Scientist: The target is a phosphoesterase from Clostridia: MLTVLTMKILCFSDSHGTNLYMKRALTMHPDAELVLFLGDGLDDADELAESDTRHRWLAVRGNCDRSTVFSGAQIKKTDFLTLKGRKIVFTHGDLYGAKYGDGGLLGLAKETDADIIVYGHTHSPRESYVELPGRGVYLFNPGSVGESFPHGASFGIITLDGDSVLFSHGKIPSSLSSYFK

The starting minibinder is: SKRKKLDKKQFIKFLKTMAELYKAAKEGGKDLEAKKKSIAKKFTAIFADVLKDDPNLDLKKLEKTAQDAVNEVVKNGGKDSEKAMKPLFALLDN

Co-folded model of the target and the binder:
Amino acid sequence: MLTVLTMKILCFSDSHGTNLYMKRALTMHPDAELVLFLGDGLDDADELAESDTRHRWLAVRGNCDRSTVFSGAQIKKTDFLTLKGRKIVFTHGDLYGAKYGDGGLLGLAKETDADIIVYGHTHSPRESYVELPGRGVYLFNPGSVGESFPHGASFGIITLDGDSVLFSHGKIPSSLSSYFK
Amino acid sequence: SKRKKLDKKQFIKFLKTMAELYKAAKEGGKDLEAKKKSIAKKFTAIFADVLKDDPNLDLKKLEKTAQDAVNEVVKNGGKDSEKAMKPLFALLDN
Repeated sequence: MLTVLTMKILCFSDSHGTNLYMKRALTMHPDAELVLFLGDGLDDADELAESDTRHRWLAVRGNCDRSTVFSGAQIKKTDFLTLKGRKIVFTHGDLYGAKYGDGGLLGLAKETDADIIVYGHTHSPRESYVELPGRGVYLFNPGSVGESFPHGASFGIITLDGDSVLFSHGKIPSSLSSYFK
Repeated sequence: SKRKKLDKKQFIKFLKTMAELYKAAKEGGKDLEAKKKSIAKKFTAIFADVLKDDPNLDLKKLEKTAQDAVNEVVKNGGKDSEKAMKPLFALLDN
């Protein structure tokens, strides 16, 4: 069994018809173990997942997705995994009213005992930590990976290192970013 | 290098003007043509400032290119705006 001191997870959401920026992010992070796709572009993500021999992919459906299948397997709107003792719940966020505040996501966290909720839908990259009775939960949104102009396409990075969890966002600049100092 | 670039102040103006353009493309309305012309003038001013020391600056060409880019962004409802704006940025390549 290979033991890794640091585990890196890439998070993509809301690609809305292009896989171009996800492809570039994957090239930048060949050492990531896992990719989470949070919906609204399943076909974009699945096209990459079919040829990607470096990363394992998990996905959930978004409100704009017609498919219920990813890489030949049925997928849910909300799913879970446990990594390095942490329960990670991932969902598109539409079912939990993510555009209107954290209430639904915090309800999901309480119901599932999640340590981390990863969500999309709002297209707004975000990291927050919320104290709940008896525990805390991270809420993490990678933003939208579907459009780079003018602000840059956004994706998320979760790094698990022993007892530590770190969240960061990556940006994929547009082809026109070279015109900006 | 031959490529001219927007500095931080010019980039901030560009972002604000893009926000106006996206809003106009989404909302439309009776004043749309006037908004498009105003927005095109703002892009023209930004790029003319970037090119102020270029002896080959063709203000008429810049004005037309800015107007065409704005028209294309609006036509597409704000989608594919990077492609629509490329001809304007190409004027910075000398």

Colleague: The structures and effects we discuss all come from prediction, and real binding may differ.

Scientist: Is the p.Arg3Gln/p.Tyr22Ser/p.Glu82Thr variant predicted to bind less well than the starting design?

Colleague: Yes, weaker binding is predicted. Originally, binder Arg3 hydrogen-bonds to target Ser178 and Tyr179, Glu82 to target Ser175, and Tyr22 grazes target Phe149. The variant cannot be placed reliably, so no substitution can be singled out. The starting design remains our baseline.

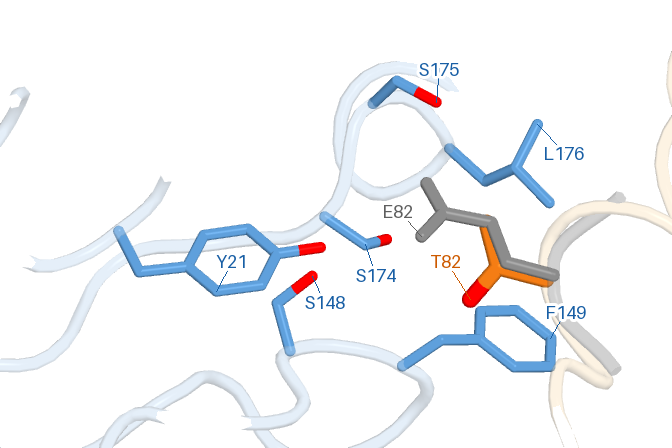
Binder p.Glu82Thr on the earlier pose near target Phe149, Ser175 and Leu176, with the old side chain gray, the new orange and target residues blue. Throughout, dashed lines are the polar contacts of just the one model drawn; only those that persist from model to model count as bonds in the text.

Scientist: Does p.Leu6Gln/p.Lys86Arg disrupt association with the target?

Colleague: Yes, predicted association is badly disrupted, with no dependable pose. Binder Leu6 pairs its backbone with target Tyr179 and Lys181 and rests against Phe180, while binder Lys86 touches target Leu176. Polar glutamine may suit that aromatic neighbor poorly, though arginine could also contribute.

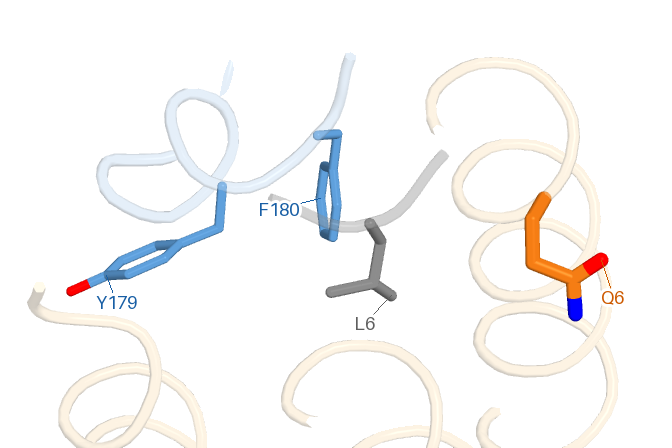
Binder p.Leu6Gln on the earlier pose beside target Tyr179 and Phe180.

Scientist: Could you tell me whether p.Arg3Met/p.Leu6Val tends to improve or spoil predicted binding?

Colleague: It tends to spoil predicted binding, and the placement is uncertain. Both binder positions sit in the loop that holds the target's tail. Methionine cannot reproduce arginine's hydrogen bonds and valine is shorter than leucine, but this pair cannot separate those effects.

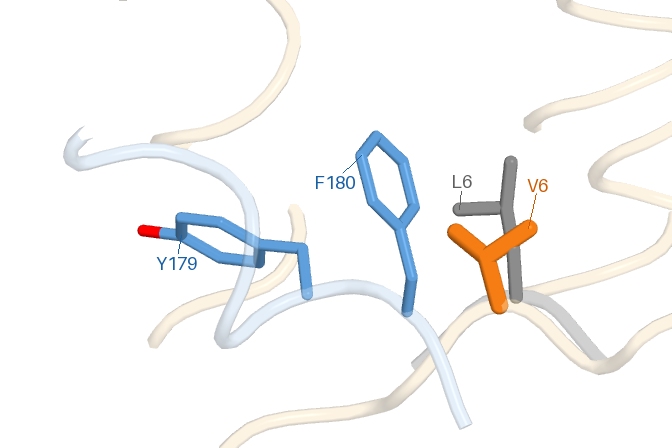
Binder p.Leu6Val on the earlier pose near target Tyr179 and Phe180.

Scientist: Is p.Glu82Ile expected to weaken binding?

Colleague: No, much better binding is expected, and it becomes the baseline. Glutamate in the binder's fourth helix hydrogen-bonded to target Ser175 beside Phe149 and Leu176. The binder now shifts, setting isoleucine against target Thr18, Glu147 and Leu176, while binder Lys8 and Phe11 reach target Phe149. Removing a negative charge may be what permits this approach to Glu147.

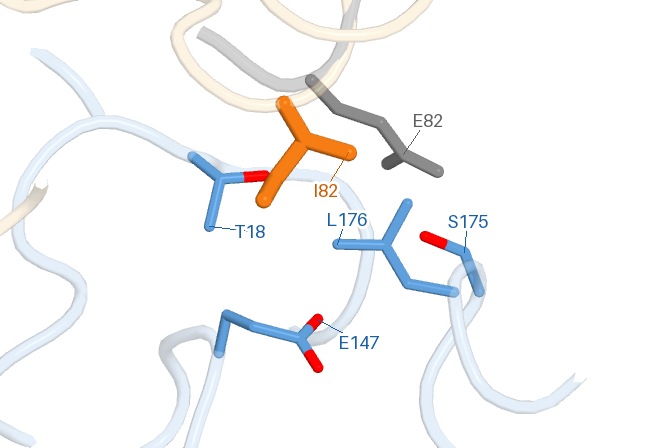
Binder p.Glu82Ile near target Thr18, Glu147, Ser175 and Leu176, with the old binder overlaid on the new pose.

Scientist: Does p.Phe11Arg/p.Leu15His/p.Ala19Phe disrupt association?

Colleague: No, predicted association is promoted, and all three first-helix substitutions are kept. Arg11 retains phenylalanine's contacts with target Phe149 and Phe180. His15 covers target Glu147 through Phe149 as leucine did, adding a hydrogen bond to Glu147 and contact with Phe180. Phe19 reaches target His16, where alanine had no stable contact. Any of these may contribute.

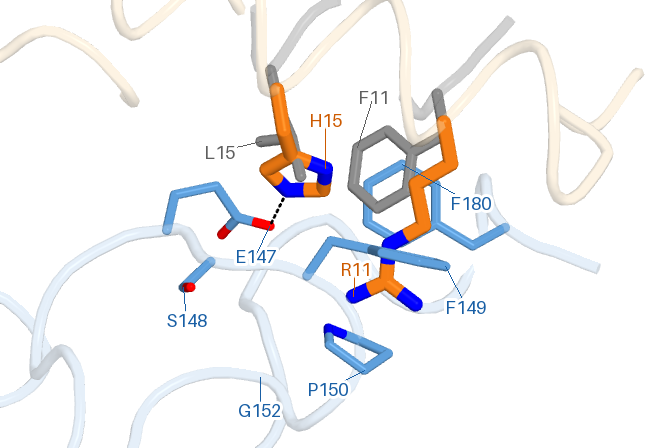
Binder p.Leu15His/p.Phe11Arg beside target Glu147, Ser148, Phe149 and Phe180.

Scientist: Does p.Lys4Trp/p.Val73Phe tend to help or spoil modelled binding?

Colleague: It tends to help predicted binding, so both join the baseline. Binder Trp4 only brushes target Tyr179, as lysine did. Phe73, in the third helix, reaches target Gly17, which valine did not, and binder Arg3 gains a hydrogen bond to target Tyr179. A ring may fit well over glycine's exposed backbone, but neither substitution is isolated.

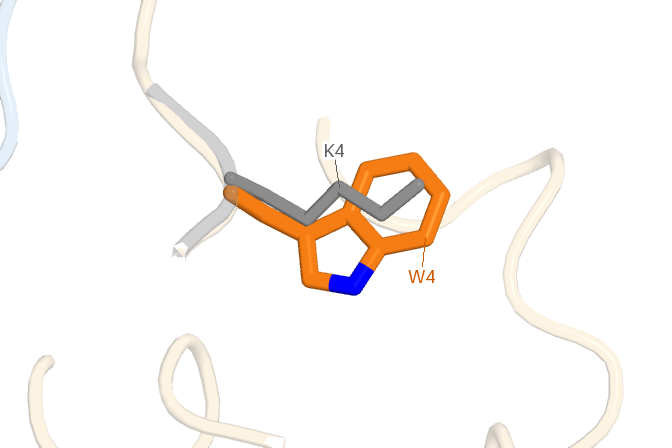
Binder p.Lys4Trp, with no target residue near enough to draw.

Scientist: Is weaker binding expected from p.Phe19Glu/p.Tyr22Glu?

Colleague: Yes, far weaker binding is predicted. Binder Phe19 lies against target His16, and Tyr22 now covers target His16, Gly17 and Cys64. Neither glutamate keeps a lasting contact, the binder moves, and its His15 loses the hydrogen bond to target Glu147. Negative charges probably substitute poorly for rings on this acid-flanked patch.

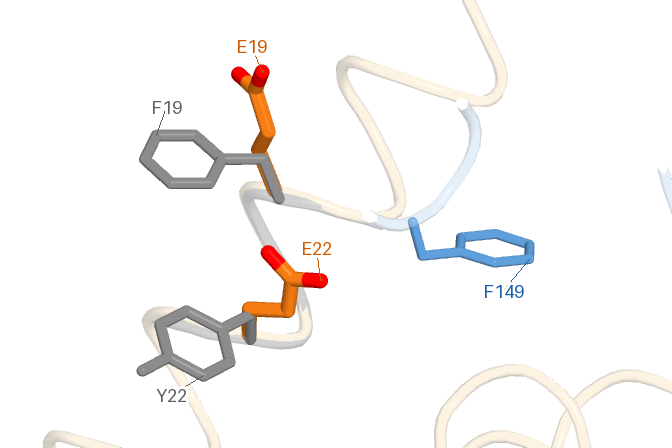
Binder p.Tyr22Glu/p.Phe19Glu with target Phe149, the old binder overlaid on the new pose.

Scientist: Is association disrupted by p.Lys26Val/p.Ser81Asp?

Colleague: Yes, severely in the prediction, which settles on no trustworthy arrangement. Binder Lys26 forms a salt bridge with target Asp43, which valine cannot make. Binder Ser81 hydrogen-bonds to the backbone of target Gly17, where a charged aspartate may fit poorly. Either could be responsible.

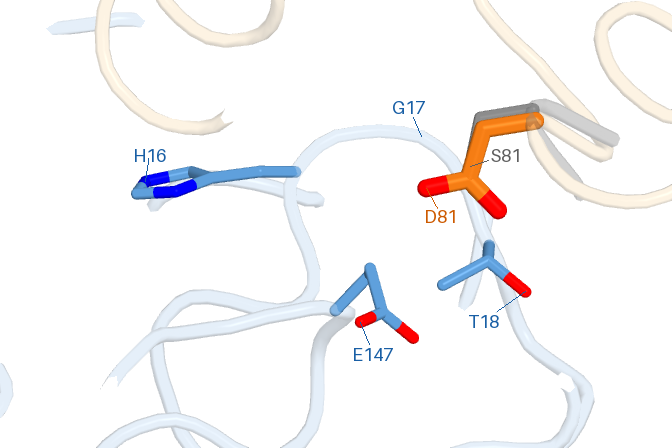
Binder p.Ser81Asp on the earlier pose near target His16, Gly17, Thr18 and Glu147.

Scientist: Can you say whether p.Arg11Phe/p.Phe19Glu/p.Ser81Pro improves or spoils computed binding?

Colleague: It is predicted to spoil it. Binder Phe11 keeps arginine's contacts with target Phe149 and Phe180, but Glu19 only skims target His16. Pro81 touches target Gly17 without serine's hydrogen bonds, as proline has neither a hydroxyl nor a backbone NH. A new salt bridge from binder Lys79 to target Asp43 apparently does not compensate.

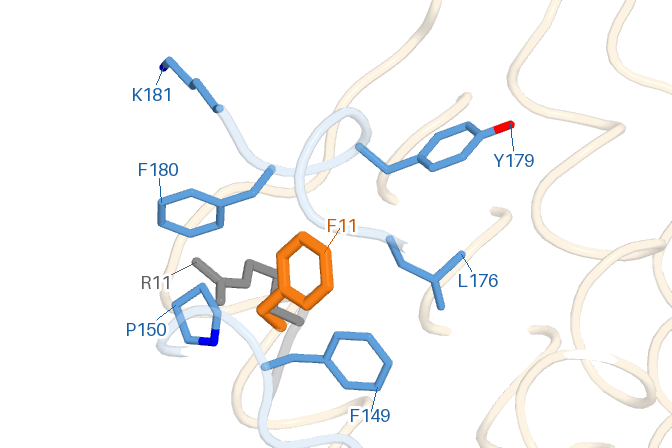
Binder p.Arg11Phe near target Phe149, Pro150 and Phe180.

Scientist: Is p.Phe19Gln predicted to bind less well than the baseline?

Colleague: Yes, much weaker binding is expected, and the pose becomes unreliable. This lone substitution removes the binder ring lying against target His16. Glutamine is neutral, which suggests that losing the ring is costly even without adding a charge.

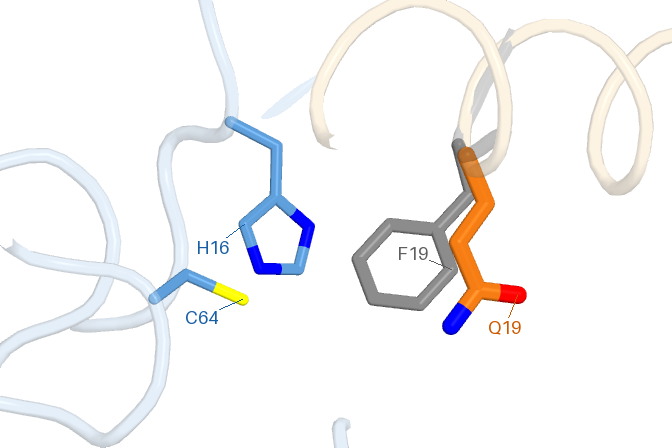
Binder p.Phe19Gln on the earlier pose beside target His16 and Cys64.

Scientist: Does p.Leu6Val alone disrupt association?

Colleague: No, predicted association is essentially unaffected, and the baseline keeps leucine. Binder Val6 preserves the backbone pairing with target Tyr179 and Lys181 and the contact with Phe180. That hints that methionine was the trouble in p.Arg3Met/p.Leu6Val, although the baseline was different then.

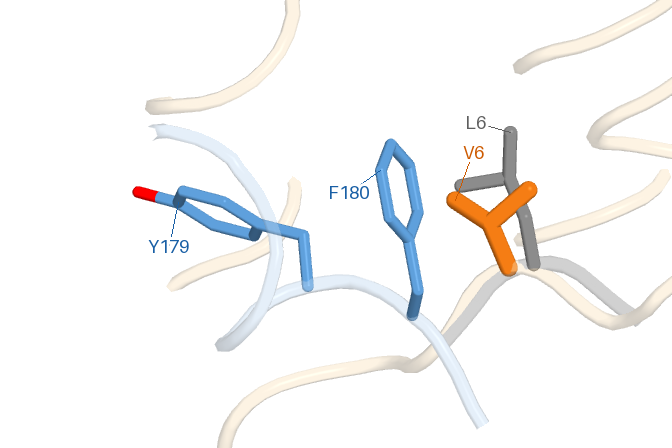
Binder p.Leu6Val beside target Tyr179 and Phe180.

Scientist: Does p.Lys5Arg/p.Asp80Ile/p.Ile82Val tend to improve or spoil modelled binding?

Colleague: It spoils predicted binding greatly, leaving the binder's position unresolved. Binder Lys5 runs along target Tyr179 through Lys181, Asp80 pairs its backbone with target Gly17, and Ile82 touches target Leu20, Glu147 and Leu176. Removing Asp80's charge near target Glu47 might seem helpful, but any benefit is hidden, and the contacts identify no culprit.

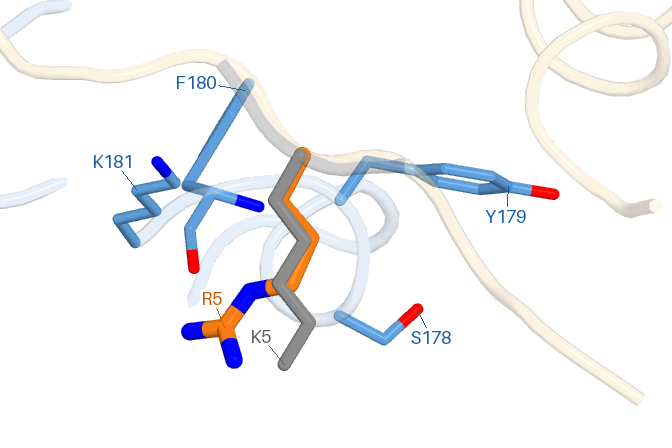
Binder p.Lys5Arg on the earlier pose along target Ser178 through Lys181.

Scientist: Would p.Lys23Arg/p.Phe73Tyr/p.Phe89Lys be expected to bind less well?

Colleague: Yes, considerably weaker binding is predicted, without a credible pose. Binder Lys23 hardly meets target Cys64, and Phe73 covers target Gly17. Binder Phe89 nestles among target Leu176, Tyr179 and Phe180, so a charge in that hydrophobic cluster is the likeliest cause, though it is not isolated.

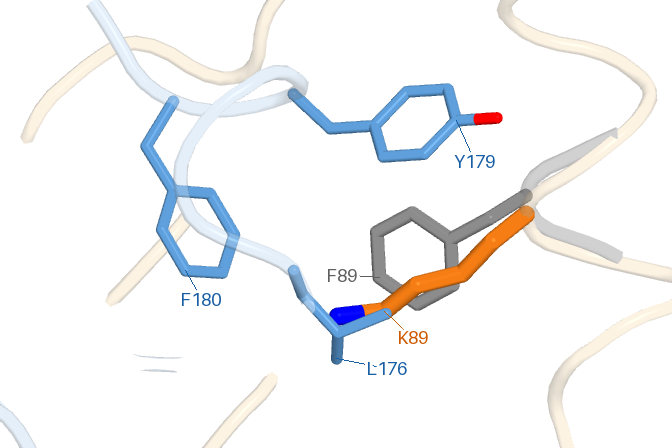
Binder p.Phe89Lys on the earlier pose among target Leu176, Tyr179 and Phe180.

Scientist: Does p.Leu92Trp disrupt association?

Colleague: Yes, predicted association suffers greatly. Leucine, late in the binder's fourth helix, leans on target Tyr179, whereas tryptophan finds no consistent partner. Binder Arg3 also loses its hydrogen bonds to target Ser178 and Tyr179. The larger ring may be too bulky to let the target's tail settle.

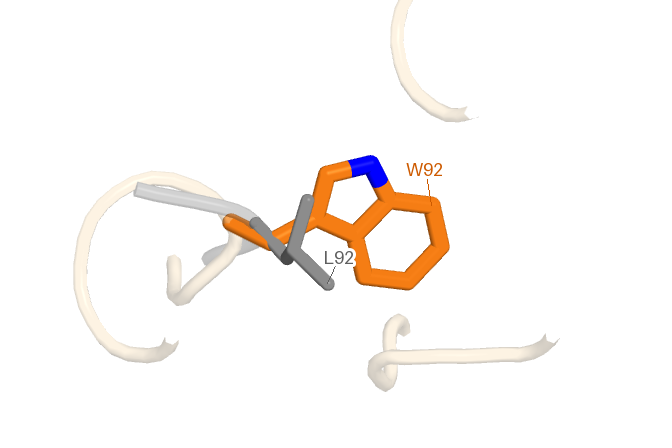
Binder p.Leu92Trp, with the old binder overlaid on the new pose and no target residue close enough to show.

Scientist: Could you tell me whether p.Lys5Asn helps or spoils predicted binding?

Colleague: It tends to spoil modelled binding. Binder Asn5 adds a hydrogen bond to the backbone of target Ser178 but gives up lysine's contact with Phe180, and binder Arg3 loses its hydrogen bond to target Tyr179. Lysine's longer chain seems to serve better here.

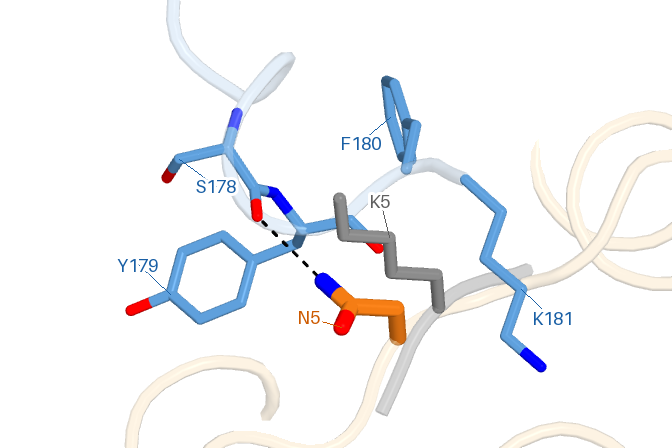
Binder p.Lys5Asn alongside target Ser178 through Lys181.

Scientist: Is weaker binding predicted for p.Arg3Ile/p.Lys23Ile?

Colleague: Yes, it is expected to be far weaker, and no placement is convincing. Isoleucine cannot supply binder Arg3's hydrogen bonds to target Ser178 and Tyr179. Binder Lys23 scarcely reaches target Cys64, so position 3 is the stronger suspect.

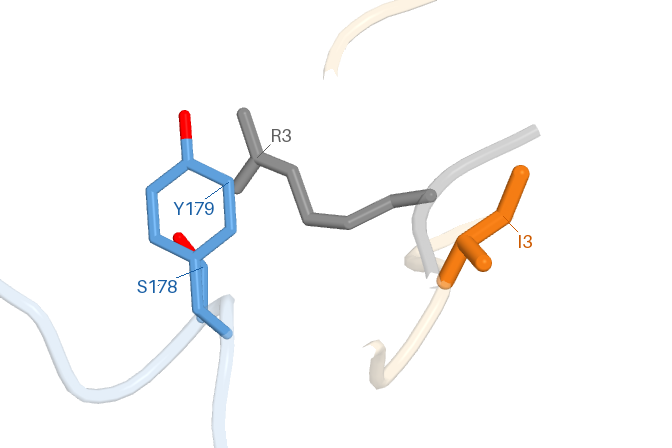
Binder p.Arg3Ile near target Ser178 and Tyr179.

Scientist: Does p.Arg3Met/p.Arg11Leu/p.Phe19Tyr disrupt association?

Colleague: Yes, it is predicted to be strongly disrupted. Binder Met3 still touches target Ser178 and Tyr179 but without hydrogen bonds, Leu11 loses target Phe149, and His15 loses its bond to target Glu147. Binder Tyr19 extends from target His16 to Cys64 and His123, yet that broader contact does not rescue the combination.

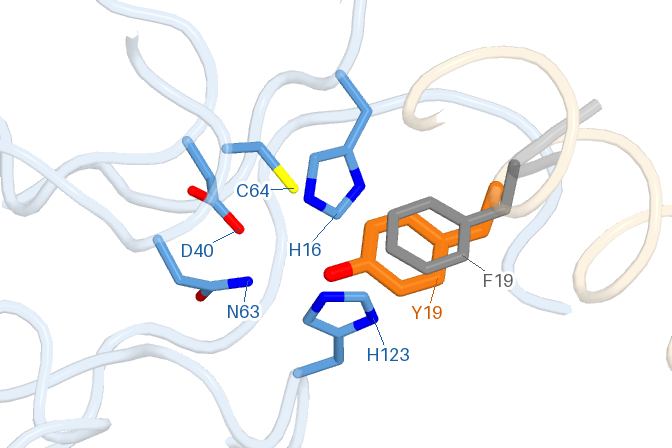
Binder p.Phe19Tyr near target His16, Cys64 and His123.

Scientist: Does p.Arg3Lys/p.Asp7Ser/p.Tyr22Glu tend to improve or spoil computed binding?

Colleague: It spoils predicted binding markedly, and the pose is doubtful. Binder Lys3 keeps arginine's charge but not its forked hydrogen-bonding group, while Asp7 only grazes target Lys181. Glu22 again removes the binder ring over target His16, Gly17 and Cys64. The blame cannot be divided.

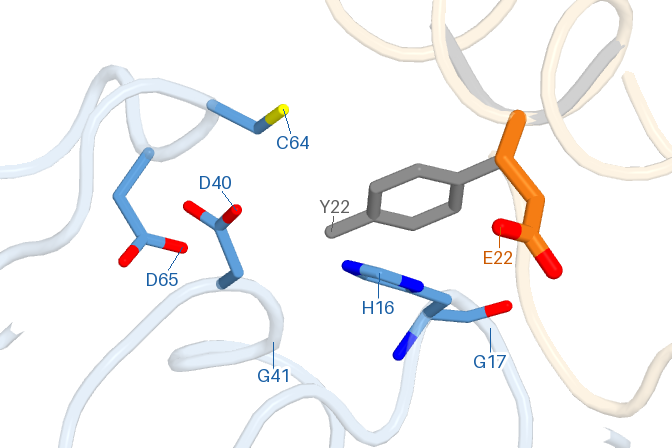
Binder p.Tyr22Glu on the earlier pose near target His16, Gly17, Asp40 and Cys64.

Scientist: Which design is best overall?

Colleague: The one carrying p.Lys4Trp/p.Phe11Arg/p.Leu15His/p.Ala19Phe/p.Val73Phe/p.Glu82Ile, predicted to bind far better than the start, with a confidently modelled interface: SKRWKLDKKQRIKFHKTMFELYKAAKEGGKDLEAKKKSIAKKFTAIFADVLKDDPNLDLKKLEKTAQDAVNEFVKNGGKDSIKAMKPLFALLDN

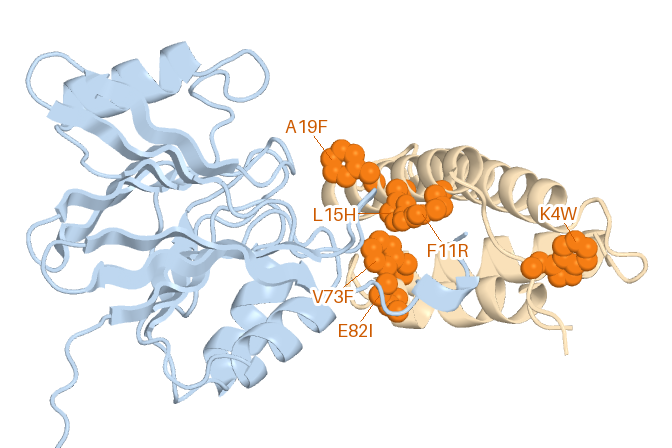
The final complex, with the target pale blue, the binder pale orange and side chains that differ from the start as orange spheres.

Scientist: What does this target want from a binder?

Colleague: At the target's tail, Leu176 through Lys181, the predictions favor hydrogen bonds from binder Arg3 and Asp93, a long Lys5, backbone pairing through leucine or valine at 6, and hydrophobic Phe89 and Leu92. Around target Glu147 and Phe149, they favor binder Ile82, the clearest single gain, alongside Arg11 and a hydrogen-bonding His15. Over target His16 and Gly17, they favor rings at binder positions 19, 22 and 73 and hydrogen bonds from Ser81, with Lys26 meeting target Asp43.

They argue against glutamate at binder position 82, glutamine at 19, asparagine at 5 and tryptophan at 92. Replacing Arg3, placing acids at 19, 22 or 81, or charging position 89 also looks unfavorable, though that evidence comes only from combined substitutions.